Substitutions in a nanobody against a Planctomycetota protein phosphatase

The target is a protein phosphatase from Planctomycetota, or possibly one domain of it.

Target sequence: MREIEPGRLWIGNSGDLQDPARWLPLNVEAVVELADSEPAAHLPRHLIHCRFPLADGGENPDWLIRIAAQTVADLIRDRIPTLVACAWGMSRSLVTVATGLALVRRSSIRQELLSLTATGPADVSPALVAQFQAVCERA

Starting nanobody, numbered sequentially rather than by an antibody scheme: QVQLQESGGGLVQAGGSLRLSCAVSGISASKLNHYWYRQAPGKQRELVAIILRSGFILYADSAKGRFTISRDNTKNTVYLQMDNLKPEDTAVYYCNARIGYAQYWGQGTQVTVSS

Backbone model:
Amino acid sequence: MREIEPGRLWIGNSGDLQDPARWLPLNVEAVVELADSEPAAHLPRHLIHCRFPLADGGENPDWLIRIAAQTVADLIRDRIPTLVACAWGMSRSLVTVATGLALVRRSSIRQELLSLTATGPADVSPALVAQFQAVCERA
Amino acid sequence: QVQLQESGGGLVQAGGSLRLSCAVSGISASKLNHYWYRQAPGKQRELVAIILRSGFILYADSAKGRFTISRDNTKNTVYLQMDNLKPEDTAVYYCNARIGYAQYWGQGTQVTVSS
């Protein structure tokens, strides 16, 4: 689990979701779960809990990409302490958070990915990046 | 034990080219994410280019269109081709490689671009 914006934004993996003791003391208020193949997390009822079952590749429906990216962007914009997680925290979470940051900052997804891939483990799918760009950036 | 060794630095005239090499030992380069950083005198270290183990490539704005990162798995080496060099590219260039949270650094190679 890594901190992206101090006190406001984290990227994690399925192990982090299964062990809330790792992040509840950080005052996380929203959890965005992106894995399509892991068991759903069972989280305290007071948390905002969103689940968008993204595949790690280019085969996701455009509408799913759009609502996942926009949800993360809205949480970032409102400064809600948010944990975004997928299976390994190395592709889907990175691309979705990069897209959310790009939407808020009016920057490019690739520029946000440059910064994010320097913060920890990364194994970003090129097809996933291309799809997020096509859906969430101007053609 | 993973080790990185940079080479290919030196003195070059503005407009010239250099190719930096980062030789990897102790692990296949194909299993690592590779990063080139640079640090000019009196400045903070800055990221120049990334090649992920998947082959996905990212460049800083200062490098776009002039620098090319590549990996040759048969030679277990990562390269930074630098074209149309400018005096502001003068820096020590560092190879960095990552697997999980583990990081490995080379000792750096000096690039000096004279006007």

All structures and changes in binding described here are computed, not measured.

1. The starting nanobody is the first template. Its Ser28, in CDR1, has no steady contact with the target. What does threonine in place of Ser28 do?

Prediction: The candidate scores below the template and cannot be placed reliably on the target. The contacts do not explain the loss.

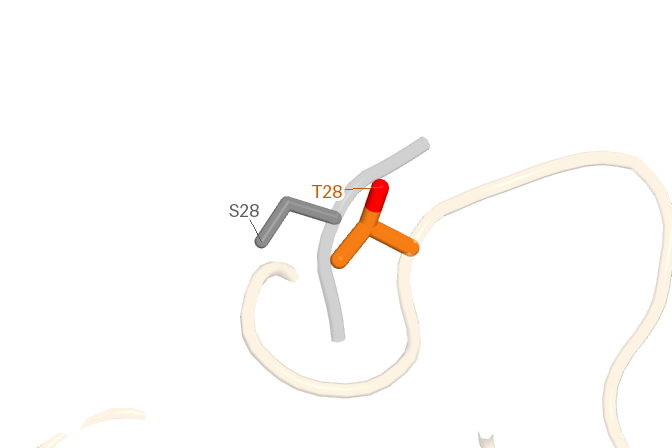
Threonine in place of Ser28, with the old side chain gray and the new one orange; target residues, blue in close-ups, are too distant to appear here. Here and below, any dashes link polar atoms that lie close in one sampled model; the discussion ignores those that don't recur across predictions.

2. Arg98 in CDR3 rests against the target's Ala118 and hydrogen-bonds to its backbone. How does isoleucine in place of Arg98 fare?

Prediction: It is predicted to bind worse, and no dependable binding arrangement emerges. The isoleucine side chain is shorter and cannot donate a hydrogen bond, so the link to Ala118 is probably lost.

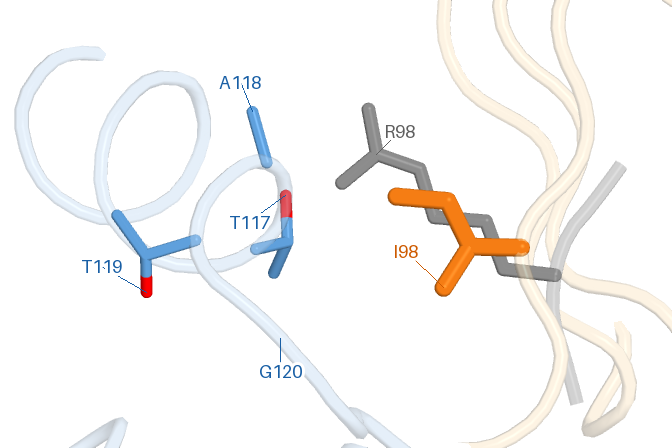
Isoleucine in place of Arg98, beside target residues Thr117, Ala118, Thr119 and Gly120.

3. Tyr35 in CDR1 touches the target's Thr117 and hydrogen-bonds to its backbone, while Phe56 in CDR2 lies against target Arg110, Val124, Pro126 and Val129. What follows from arginine in place of Tyr35 together with threonine in place of Phe56?

Prediction: The pair scores below the template, leaving the complex uncertain. Threonine may be too small and polar for that largely hydrophobic patch, but either substitution could be responsible.

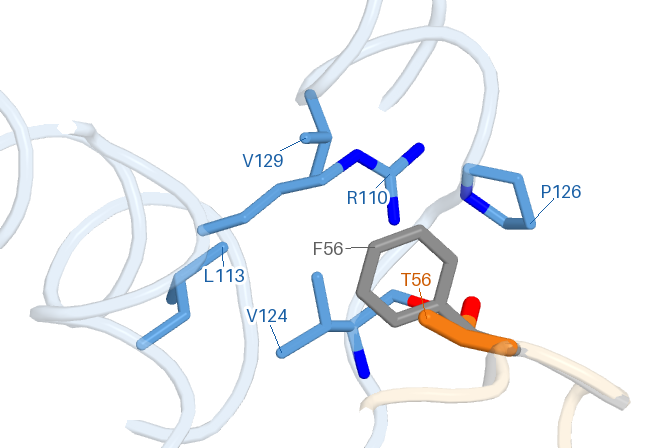
Threonine in place of Phe56, laid onto the template's pose near target Arg110, Val124, Pro126 and Val129.

4. Asn33 in CDR1 hydrogen-bonds to the backbone of target Ala122, and Leu58 in CDR2 sits against target Arg110, Leu113 and Leu114. What happens with histidine in place of Asn33 and aspartate in place of Leu58?

Prediction: Predicted binding is worse, with no trustworthy placement. Burying a charge against the leucines of a target helix is likely to be costly, though its effect cannot be separated from that of the histidine.

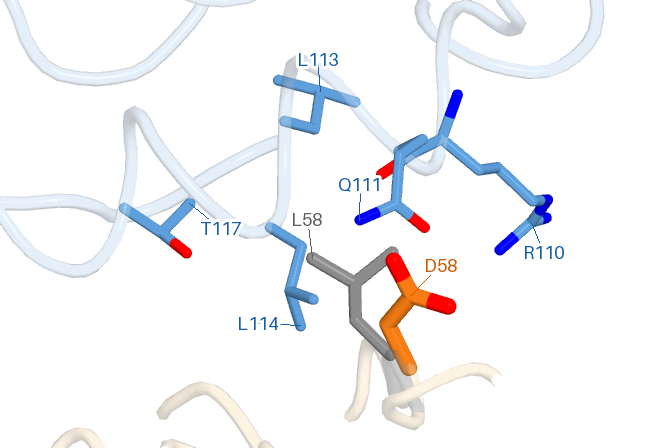
Aspartate in place of Leu58, overlaid on the template's pose beside target Arg110, Leu113 and Leu114.

5. The nanobody's Tyr35 meets target Thr117, and its Leu58 meets target Arg110, Leu113 and Leu114. What is the effect of tryptophan in place of Tyr35 with isoleucine in place of Leu58?

Prediction: This candidate scores below the template, and its contacts cannot be read with confidence. Both substitutions keep the broad chemical class, which suggests that exact shape, or the tyrosine hydroxyl, matters at one site or both.

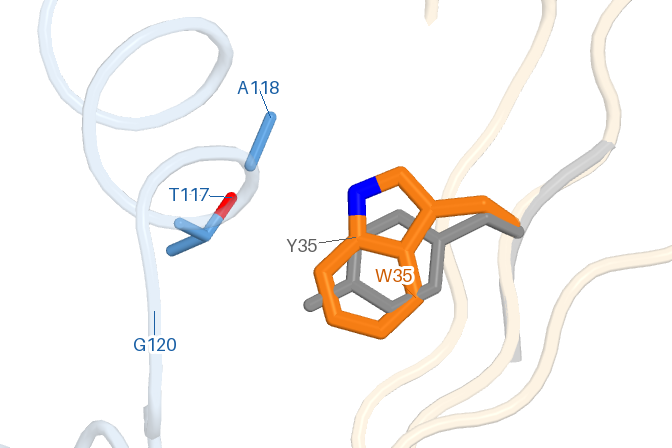
Tryptophan in place of Tyr35, set onto the template's pose with target Thr117, Ala118 and Gly120.

6. Tyr101 in CDR3 leans on the target's Pro121. How does glycine in place of Tyr101 compare?

Prediction: The candidate is predicted to bind worse and finds no clear position on the target. Aromatic rings pair well with proline, so removing the ring probably costs useful contact. Glycine may also loosen the loop.

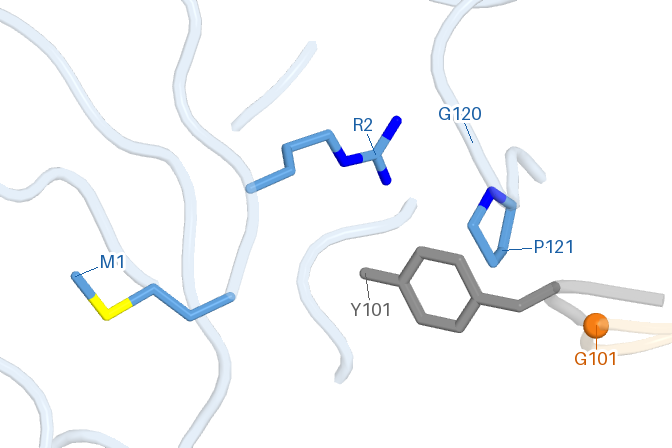
Glycine in place of Tyr101, near target Met1, Arg2, Gly120 and Pro121.

7. Ile50 in CDR2 touches the target's Leu114. What does leucine in place of Ile50 bring?

Prediction: Leucine scores below the template, without a reliable model of the complex. The two side chains are isomers, so the position of the branch probably affects the fit. The starting nanobody remains the template.

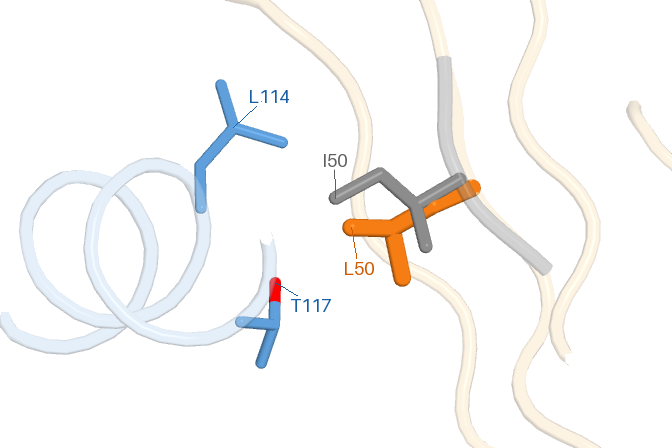
Leucine in place of Ile50, next to target Leu114 and Thr117.

8. Ile57 in CDR2 only grazes the target's Arg110. What results from proline in place of Ile57?

Prediction: The candidate scores above the template and replaces it. The backbone of Pro57 now hydrogen-bonds to Arg110. The nanobody's Ile50 gains contact with target Thr117, and its Ser54 with target Pro126. Meanwhile its Phe56 leaves target Val124, and its Arg98 keeps only the hydrogen bond to target Ala118. Proline restricts the backbone and may hold its own carbonyl where the arginine can reach it.

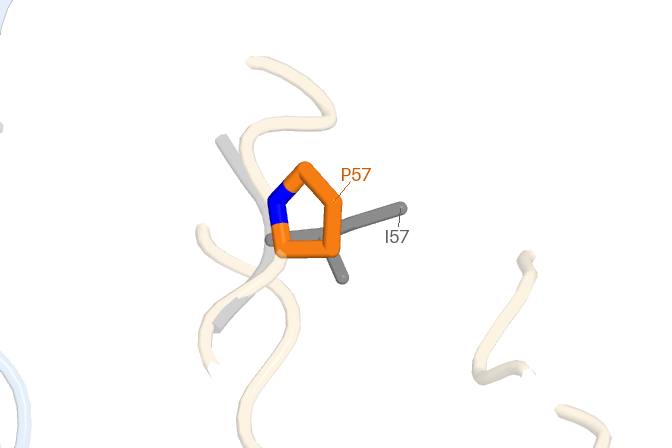
Proline in place of Ile57, with no target residue near enough to be drawn.

9. In the template, which now carries Pro57, Arg98 hydrogen-bonds to the backbone of target Ala118. What about serine in place of Arg98?

Prediction: Serine is predicted to bind far worse, and no convincing complex forms. It can make hydrogen bonds but is probably too short for this one. Together with the isoleucine result, this suggests that the position needs both reach and a donor.

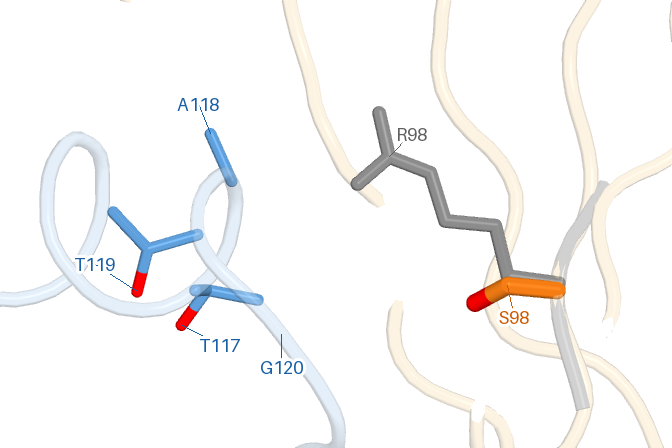
Serine in place of Arg98, beside target Thr117, Ala118, Thr119 and Gly120.

10. The nanobody's Leu58 lies along the target helix at Arg110, Leu113 and Leu114. How does methionine in place of Leu58 perform?

Prediction: It scores far below the template, with the binding arrangement unresolved. Methionine is hydrophobic too, but unbranched and more flexible, so leucine's shape appears to matter. The paired candidates carrying aspartate or isoleucine here are consistent with that reading.

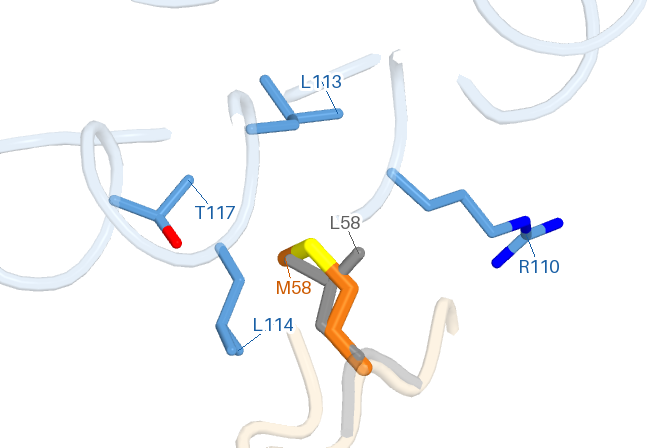
Methionine in place of Leu58, with target Arg110, Leu113, Leu114 and Thr117.

11. In CDR2, Gly55 makes no lasting target contact, and Phe56 touches target Arg110, Pro126 and Val129. What comes of glutamate in place of Gly55 with leucine in place of Phe56?

Prediction: The pair is predicted to bind far better, and both substitutions join the template. Glu55 has no steady partner on the target, and Leu56 touches only Pro126. The nanobody's Leu52 gains target Ala122, while its Ser54 loses Pro126. A smaller hydrophobic side chain or a less flexible loop may help CDR2 settle, but the contacts hardly explain so large a gain, and neither substitution can be credited alone.

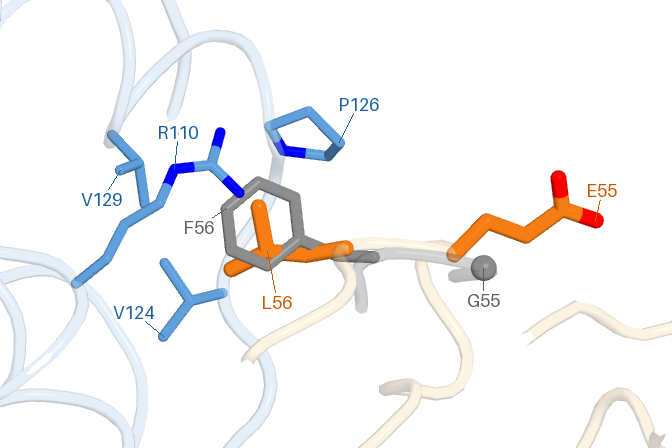
Glutamate in place of Gly55 and leucine in place of Phe56, with target Arg110, Val124, Pro126 and Val129.

12. Ala29 in CDR1 has no consistent contact with the target. What does phenylalanine in place of Ala29 do?

Prediction: This candidate scores above the template, and Phe29 is carried forward. The ring makes no steady target contact either, although the nanobody's Leu56 now reaches target Val129. The benefit is presumably indirect, perhaps through packing within the nanobody.

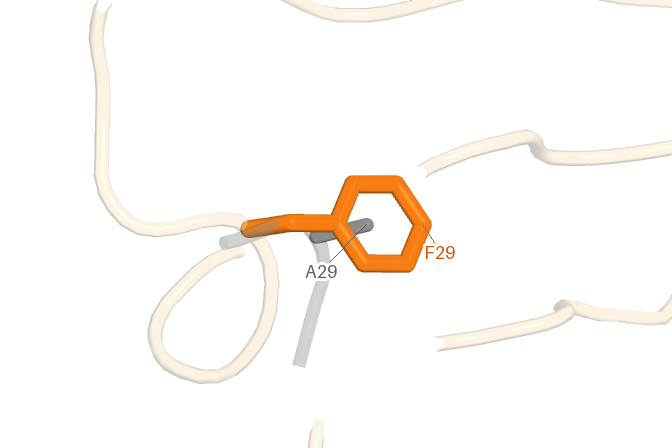
Phenylalanine in place of Ala29, with no target residue close enough to show.

13. Leu52 in CDR2 rests on the target's Ala122. What is the outcome of glycine in place of Leu52?

Prediction: Modelled binding is far worse, and the nanobody's placement becomes uncertain. Removing the side chain probably leaves a gap at the interface and makes CDR2 more mobile.

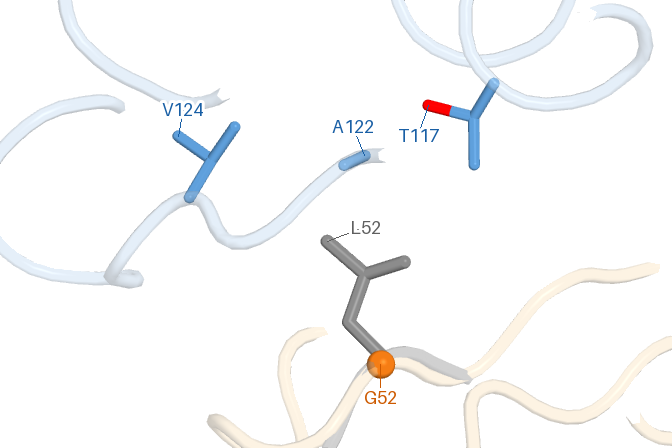
Glycine in place of Leu52, laid onto the template's pose near target Thr117, Ala122 and Val124.

14. The nanobody's Leu56 touches target Pro126 and Val129. How does aspartate in place of Leu56 fare?

Prediction: Aspartate scores far below the template and yields no dependable complex. A carboxylate would likely shed water here without finding a partner in those nonpolar side chains. This fits the earlier loss with threonine, although that candidate carried a second substitution.

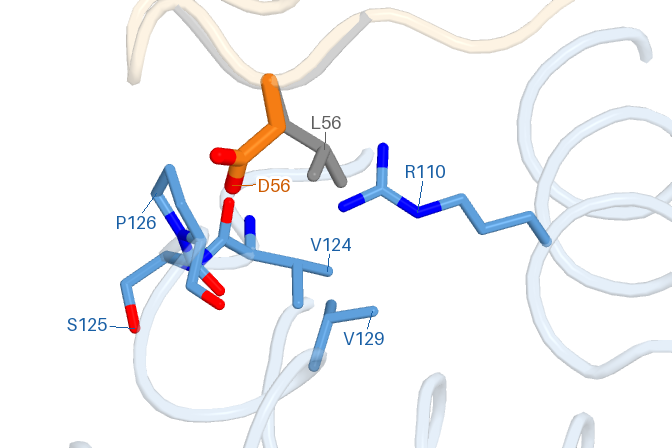
Aspartate in place of Leu56, overlaid on the template's pose with target Arg110, Val124, Pro126 and Val129.

15. In CDR2, Ile50 touches target Leu114 and Thr117, and Ser54 hydrogen-bonds to the backbone of target Val124. What happens with valine in place of Ile50 and histidine in place of Ser54?

Prediction: The candidate is predicted to bind worse, so the template stands. Val50 keeps Leu114 but loses Thr117. His54 trades the backbone hydrogen bond for one to target Asp123, and lies against that residue and Pro126. The nanobody's Tyr35 and Arg98 gain packing against target Ala118, its Leu52 moves from target Ala122 to Thr117, and its Leu56 loses target Pro126 and Val129. The new contacts apparently fail to repay those lost, though either substitution could be the cause.

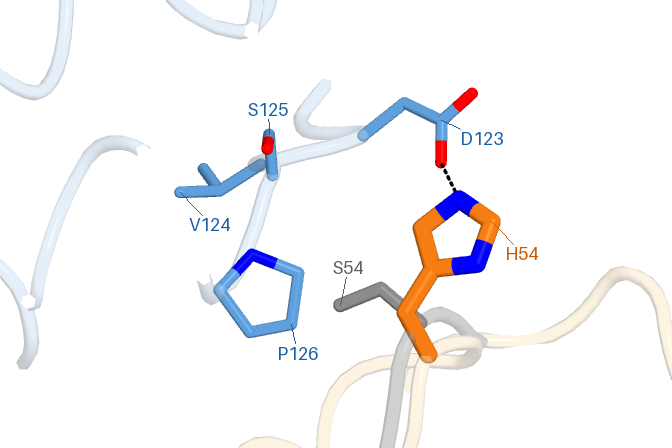
Histidine in place of Ser54, beside target Asp123, Val124, Ser125 and Pro126.

The best design overall is candidate 12, with phenylalanine in place of Ala29, glutamate in place of Gly55, leucine in place of Phe56 and proline in place of Ile57. It is predicted to bind far better than the starting nanobody, and its interface is modelled with confidence.

Final sequence: QVQLQESGGGLVQAGGSLRLSCAVSGISFSKLNHYWYRQAPGKQRELVAIILRSELPLYADSAKGRFTISRDNTKNTVYLQMDNLKPEDTAVYYCNARIGYAQYWGQGTQVTVSS

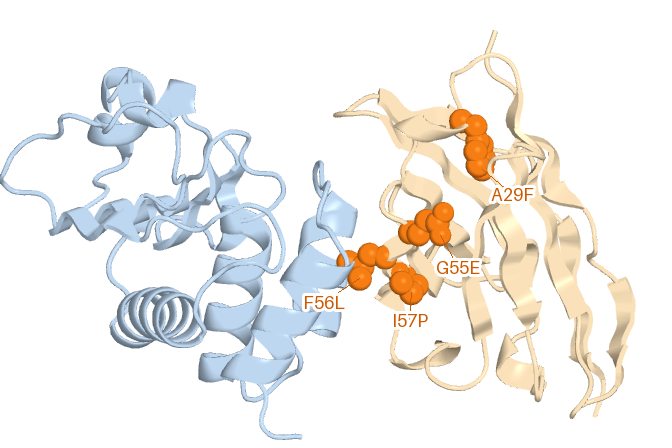
The whole final complex, with the target pale blue, the nanobody pale orange and the side chains that differ from the start as orange spheres.

The predictions favor a binder that covers the target from Arg110 to Val129 with closely fitting hydrophobic side chains, mostly from CDR2. The binder's Ile50 and Leu58, joined by framework Leu47, meet the target helix around Leu114. Its Leu52 covers target Ala122, its Leu56 target Pro126 and Val129, and its aromatic Tyr101 target Pro121.

Polar side chains supply the rest. The binder's Asn33, Tyr35, Ser54 and long Arg98 hydrogen-bond to the target backbone, and its Arg53, never varied, forms a salt bridge with target Asp123. Proline is favored at binder position 57, where the backbone bonds to target Arg110. The binder's Phe29 seems to help indirectly, while the role of its Glu55 is unresolved.

The predictions argue against glycine at binder positions 52 and 101, aspartate at 56 and shorter side chains at 98. Even conservative substitutions call for caution, since threonine at 28, leucine at 50 and especially methionine at 58 each lower predicted binding.